Designing a minibinder against the MyTH4 domain of PLEKHH3

The target is the MyTH4 domain of rat pleckstrin homology domain-containing family H member 3 (PLEKHH3).

Target sequence: HTSSALYAPLLPLPYEVSAPGPGYAPLREEAVRLFLALQALEGARRPGPLMQGVLQTCRDLPALQDELFLQLAKQTSGPAGPPGLPATQDPAALRYWQLLTCMSCTFRPGGAVRGHLLGHLERTEQALPDSELAEYARFIRKALGRTRGRELVPSLAEISALS

Starting binder sequence: SIEAIYKAANKIIDKAEDATVNAFDESMEKLLKEANEAGGKEKEKIEKKIRDVTNLAKKIFKGLDKLANKIRKIYKKLMKLLQ

Modelled complex:
């Protein structure tokens, strides 16, 4: 987890020959904007629409799917909230885990990212047994076990219920 | 052996968790497409089903997870007593 800005993507993103579509900047800039959106989740008054927007960006720009998986693995690692607040009760940490769940139901990470993510989930289950975070990690691991993802991103109804 | 029973119980719970997530995903693929094609009151009914199915899957998964945790605790106590 970091409260600092990212100034570049976590992964080397391909050079874009053409614009990715109306309303999108180049991939590397969009990756930086995704991390800003993730950090905005920590204080968002309406996190559901923000999560759905991030998910839709990854649907529209598939090259960002692995990038967002890694950004979420980063934000779900270590302490996120104020000192003395356990991660299992930190609203910011729970929002990152909720979005990671939505991503895992919708998209499939590439091989190296998948391996890193599965290791992260296993470490969470071992470090925080009997916790809500371990429940998220176990659910995500099962979701990632399916061979294919979905065509449509989760609706606001699904995002809200996955909390 | 006690260890063999413990491993068998965990495997049954693991398969039940797989089945729950698989059923959830299959239902959601259909419901999301139906919601995207619907409008007005029909869409609202489908969105309620989306919430209900999601809540049910989460409740079943959480129940299985709690059962796995209880079995693990019982196993640890039994192994301590038999040492």

Every structure and binding outcome described here is a computational prediction, not a measurement.

Trial 1. With Met28→His/Ile50→Val, the binder is predicted to be far looser than the starting design. Originally, Met28 on binder helix 1 lies against target Arg150 and Glu158, and Ile50 on helix 2 against target Ala157 and Glu158. The edited binder cannot be placed on the target with confidence. Histidine is more polar than methionine and valine is smaller than isoleucine, so the pair may undermine a shared patch of packing, though neither edit can be blamed alone. The starting design is kept.

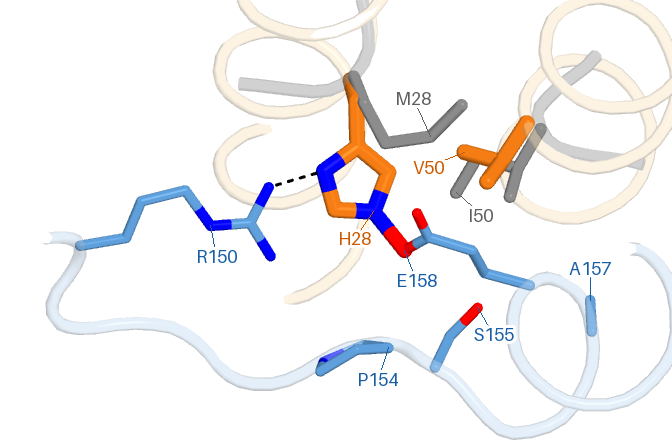
Met28→His/Ile50→Val, with old side chains in gray, new ones in orange, and target residues including Arg150, Ala157 and Glu158 in blue. Only one of the repeated predictions is pictured each time, with dashes for its possible hydrogen bonds; the description keeps to bonds found in a majority of the models.

Trial 2. Predicted affinity following Phe61→Met turns out essentially unchanged. On helix 2, the binder's phenylalanine rests against target Arg138, Phe139 and Lys142, and methionine keeps the contacts with Phe139 and Lys142. A flexible hydrophobic chain apparently does much of the ring's job, but it offers no advantage, and Phe61 stays.

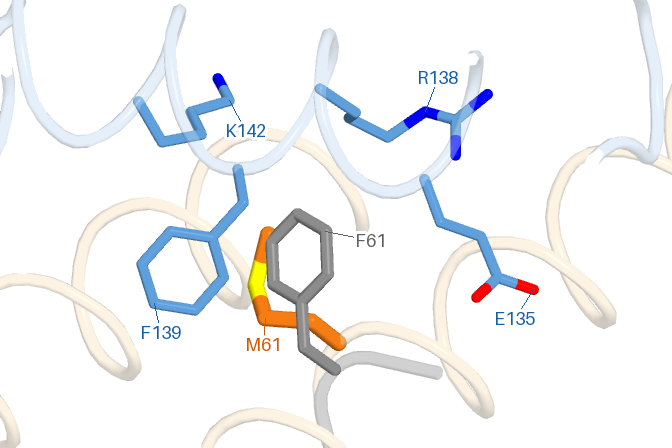
Phe61→Met beside target Glu135, Arg138, Phe139 and Lys142.

Trial 3. According to the structural model, Lys62→Arg/Asp65→Leu increases binding to the target. Both helix 2 positions touch target Glu135. The binder's Asp65 forms a salt bridge with target Arg138, but also holds its negative charge close to that of Glu135. Leucine touches both residues without carrying a charge, while the new Arg62 adds a salt bridge to Glu135. Relief of repulsion and the added attraction are both plausible causes. The pair is carried forward in the best design so far.

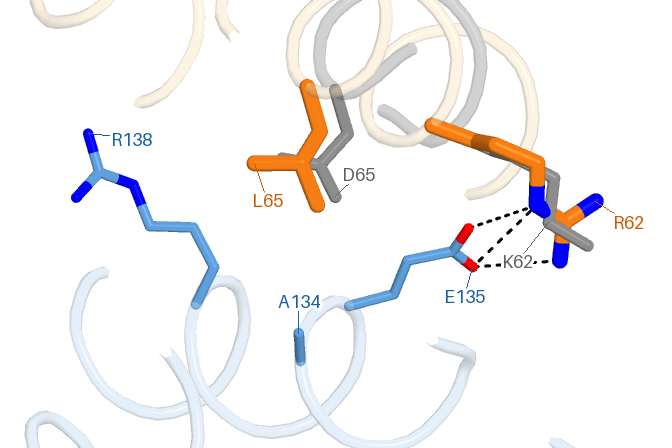
Lys62→Arg/Asp65→Leu with target Ala134, Glu135 and Arg138.

Trial 4. The Asp14→Thr/Leu32→Gln variant is predicted to be on par with the best design so far. On helix 1, Asp14 forms salt bridges with target Arg138 and Lys142, which threonine only grazes. The binder's Leu32 nestles against target loop residues Leu152, Pro154 and Ser155, whereas glutamine hydrogen-bonds to target Arg150 and the backbone of Val153. The changes may offset each other, or each may matter little. Neither is kept.

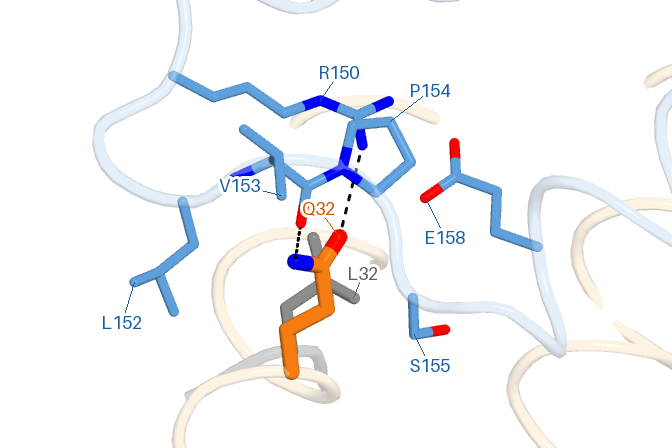
Leu32→Gln near target Arg150, Leu152, Val153, Pro154 and Ser155.

Trial 5. Computed affinity following Phe24→Tyr turns out higher. The ring on helix 1 still lies against target Phe139, and its new hydroxyl forms a hydrogen bond with target Glu158. The binder's Leu32 also gains contact with target Arg150. The likely benefit is that tyrosine supplies a partner for a nearby carboxylate while preserving the aromatic packing. Tyr24 joins the best design so far.

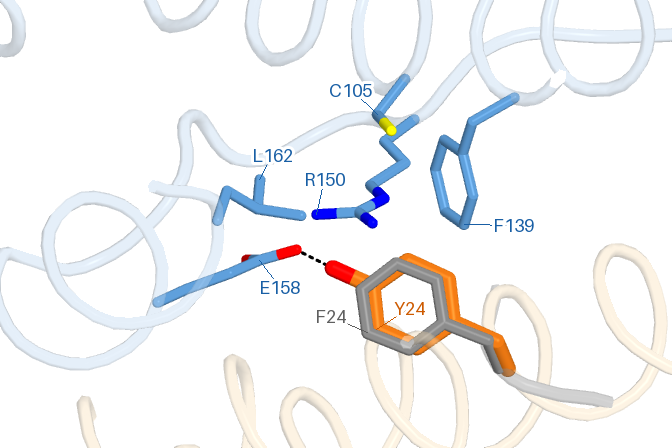
Phe24→Tyr among target Cys105, Phe139, Arg150, Glu158 and Leu162.

Trial 6. In the model, Glu47→Val decreases binding to the target. Either side chain at this helix 2 position merely brushes target Ala157, so the local contacts do not explain the drop. Further along the helix, Arg51 loses touch with target Ala157 and Lys58 loses a hydrogen bond to the backbone of target Ala161, which could indicate an indirect effect. Glu47 stays.

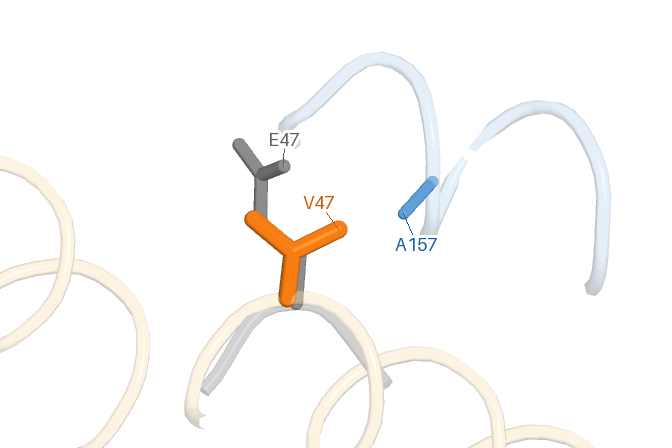
Glu47→Val next to target Ala157.

Trial 7. With Tyr24→Glu/Arg51→Phe, the binder is expected to be far looser than the best design so far. Beforehand, Tyr24 engages target Phe139 and Glu158, and Arg51 leans on target Ala157; afterward, no reliable binding arrangement emerges. Glutamate removes the ring and would bring a negative charge toward target Glu158. That is a reasonable suspect, although the edit at 51 may contribute. Both are discarded.

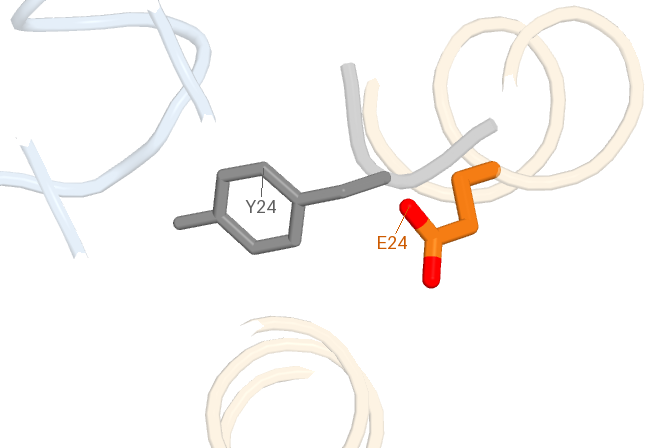
Tyr24→Glu, with the old binder overlaid on the new pose and no target residue near enough to draw.

Trial 8. Modelled affinity after Leu32→Lys is about the same. Leucine contacts target Arg150, Leu152, Pro154 and Ser155. Lysine still touches Leu152 and Ser155, and hydrogen-bonds to the backbone of target Val153. As with glutamine, this target loop seems to accept polar bonding in exchange for some packing. Leu32 is retained.

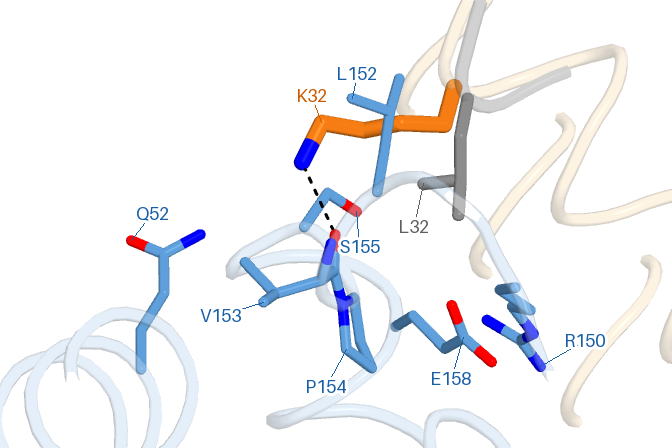
Leu32→Lys alongside target Arg150, Leu152, Val153, Pro154 and Ser155.

Trial 9. According to the structural model, Asn36→Phe leaves binding essentially unaffected. Asparagine on helix 1 hardly reaches target Leu152, while phenylalanine settles against it. However, the binder's Leu32 loses its own contact with that leucine, so one hydrophobic contact may simply replace another. The edit is not kept.

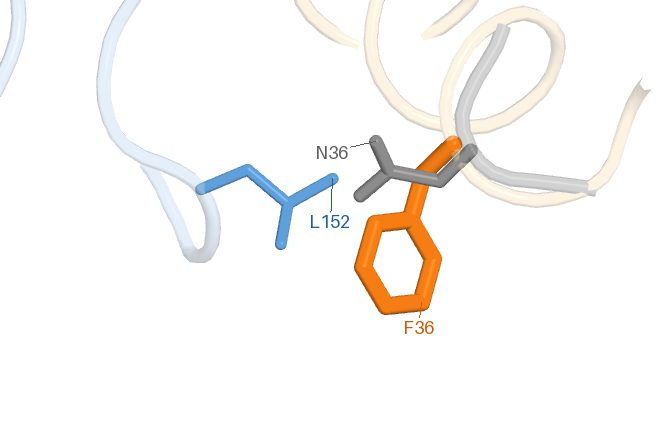
Asn36→Phe beside target Leu152.

Trial 10. The Met28→Lys/Arg72→Phe variant is predicted to bind far more loosely than the best design so far. Lys28 keeps methionine's contact with target Arg150 but leaves Glu158, hydrogen-bonding instead to the backbone of target Cys105 and Arg148. The binder's Tyr24 also comes away from target Phe139. On helix 2, Arg72 only skims target Pro129 and Asp130, and phenylalanine finds no lasting partner. A charge at 28 may disrupt the central packing despite the new hydrogen bonds, but this trial does not isolate it. Both edits are dropped.

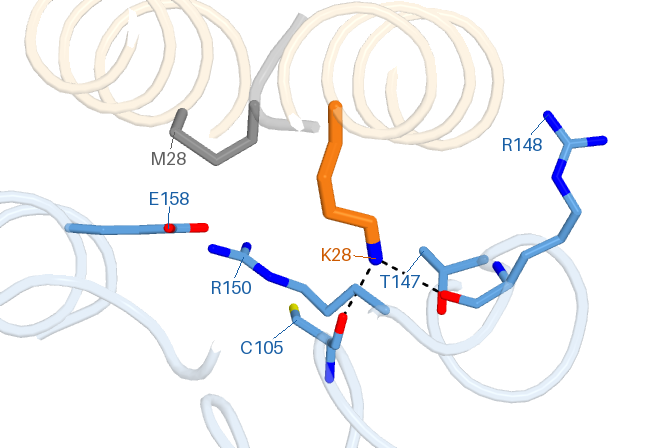
Met28→Lys among target Cys105, Thr147, Arg148, Arg150 and Glu158.

Trial 11. Predicted affinity following Ala9→Asp/Arg62→Lys turns out roughly unchanged. Position 9 on helix 1 makes no persistent target contact with either residue. Lysine at 62 still touches target Glu135 but lacks arginine's salt bridge. That bridge therefore looks dispensable, which points tentatively to Leu65 as the main contributor in trial 3. The binder keeps Ala9 and Arg62.

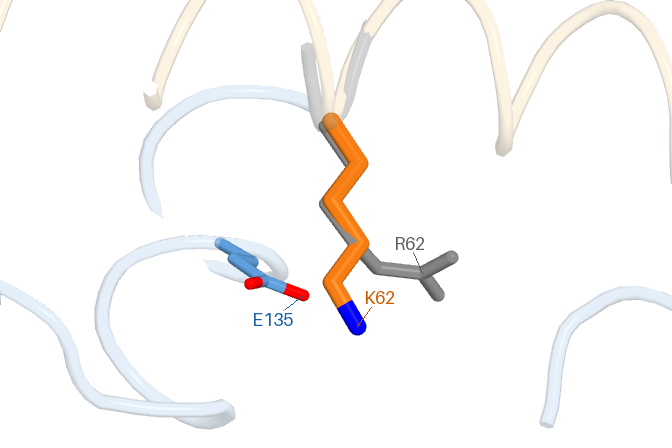
Arg62→Lys next to target Glu135.

Trial 12. The model indicates that Val21→Tyr/Glu26→Asp increases binding to the target. On helix 1, Val21 touches target Phe139, Lys142, Ala143 and Arg146, and the larger tyrosine keeps these contacts while reaching target Cys105. The binder's Glu26 has no stable partner, whereas aspartate forms a salt bridge with target Arg146. Nearby, binder Asn22 gains hydrogen bonding to that arginine, and binder Tyr24 to target Arg150, although some salt bridges elsewhere are lost. Fuller packing and a richer polar network may both help, and the two edits enter the best design so far together.

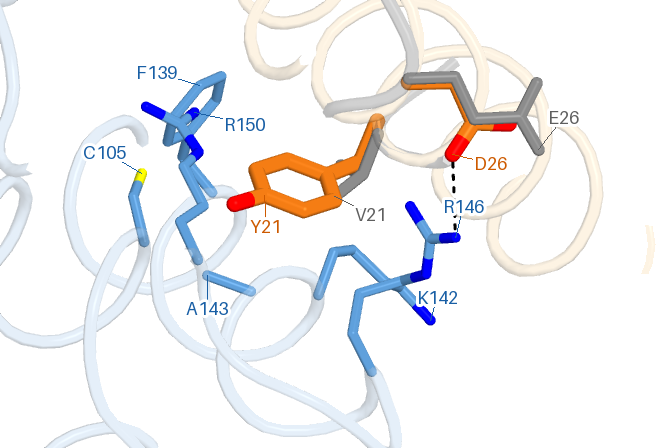
Val21→Tyr/Glu26→Asp with target Cys105, Phe139, Lys142, Ala143, Arg146 and Arg150.

Trial 13. With Tyr24→Lys/Lys58→Phe, predicted binding is far looser than for the best design so far. Tyr24 rests on target Phe139 and hydrogen-bonds to Arg150 and Glu158, but lysine there holds no consistent contact. On helix 2, Lys58 pairs with target Glu135 and touches Phe139 and Leu162. Phenylalanine gives up the salt bridge and extends the packing to target Thr101, Cys105, Glu158 and Ala161. The whole binder sits differently, so these added contacts probably come at the expense of the original fit. Neither edit is kept.

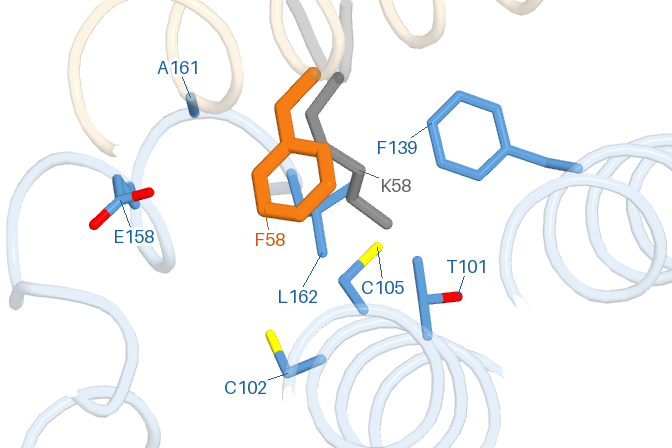
Lys58→Phe, with the old binder overlaid on the new pose, near target Thr101, Cys105, Phe139, Glu158, Ala161 and Leu162.

Trial 14. Computed affinity after Tyr21→Phe/Glu47→Phe is about the same. Phe21 touches the same target residues as tyrosine, suggesting that the ring matters more than the hydroxyl, although binder Asn22 loses its hold on target Arg146. Phe47 meets target Ser155, where glutamate only grazed Ala157. Unless the edits cancel, losing the charge at 47 is unlikely by itself to explain trial 6. Tyr21 and Glu47 remain.

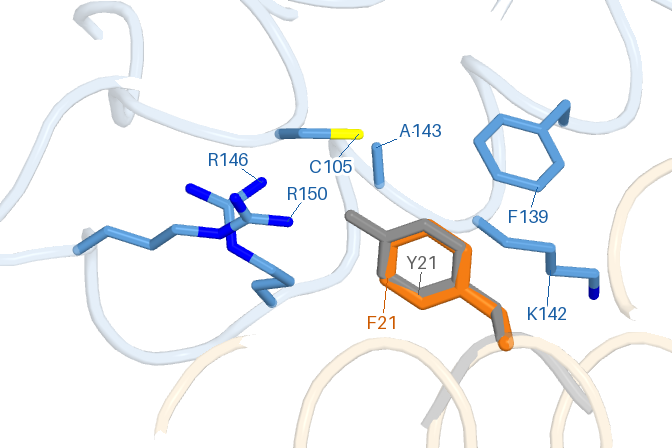
Tyr21→Phe among target Cys105, Phe139, Lys142, Ala143 and Arg146.

Trial 15. According to the structural model, Ile50→Arg makes no clear difference to binding. Isoleucine's packing against target Ala157 and Glu158 gives way to a hydrogen bond with target Ser155 and a salt bridge with Glu158. The binder's Lys33 meanwhile loses its salt bridge to target Glu151. Gains and losses appear to balance, and Ile50 stays.

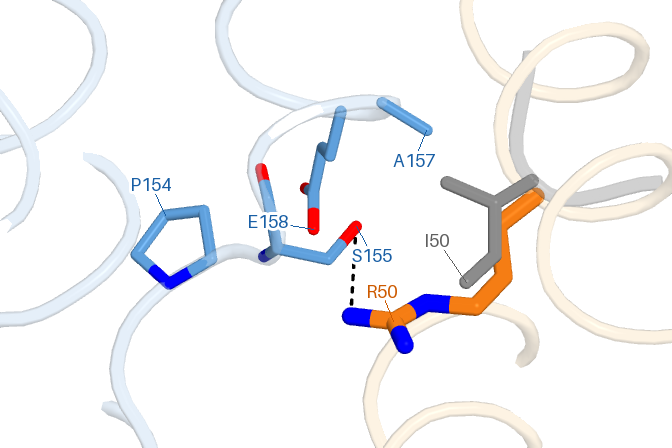
Ile50→Arg beside target Pro154, Ser155, Ala157 and Glu158.

Trial 16. The Arg51→Val binder is expected to be on par with the best design so far. Both side chains lie against target Ala157, so this contact seems to need neither length nor charge. The binder's Lys58 shifts from target Glu135 and Phe139 to the backbone of target Ala161 and Ser163. The edit is not adopted.

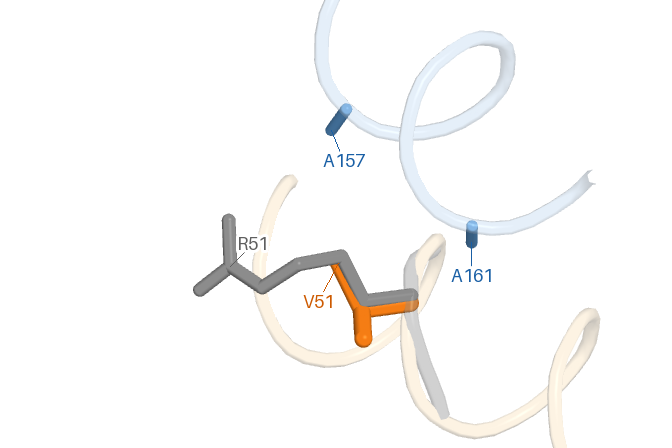
Arg51→Val near target Ala157 and Ala161.

The best design overall is the one from trial 12. It carries Val21→Tyr/Phe24→Tyr/Glu26→Asp/Lys62→Arg/Asp65→Leu and is predicted to bind far better than the starting design.

Final binder sequence: SIEAIYKAANKIIDKAEDATYNAYDDSMEKLLKEANEAGGKEKEKIEKKIRDVTNLAKKIFRGLLKLANKIRKIYKKLMKLLQ

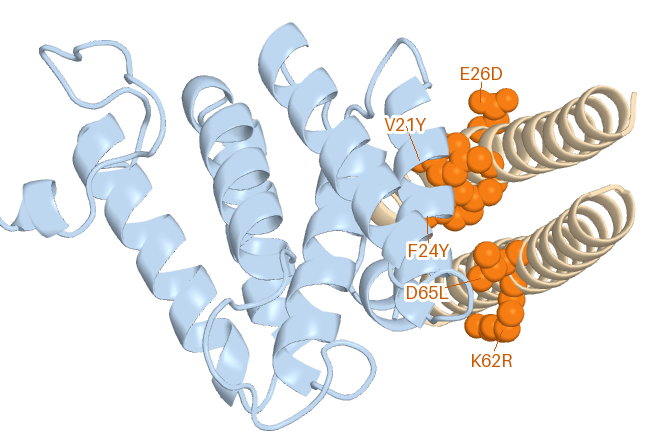
The whole final complex, with the target in pale blue, the binder in pale orange, and side chains that differ from the start as orange spheres.

The predictions favor a binder that covers target Phe139 and its surroundings with large side chains: an aromatic ring at 21, tyrosine at 24, and phenylalanine or methionine at 61. Tyr24 has the most direct support, probably because it combines packing with a hydrogen bond to target Glu158. Methionine is the preferred residue among those tried at 28, against target Arg150 and Glu158. Next to target Glu135, leucine at 65 appears preferable to aspartate, with either arginine or lysine at 62.

Around this center, the favored design matches the target's charges, setting binder Asp14, Glu17, Asp18, Asp25 and Asp26 against target Arg138, Lys142, Arg146 and Arg150. Binder positions 32, 36, 50 and 51 each tolerate a quite different side chain with no predicted gain. The predictions argue against valine at 47 and, on the evidence of paired edits only, against charged residues at 24, histidine or lysine at 28, and phenylalanine at 58.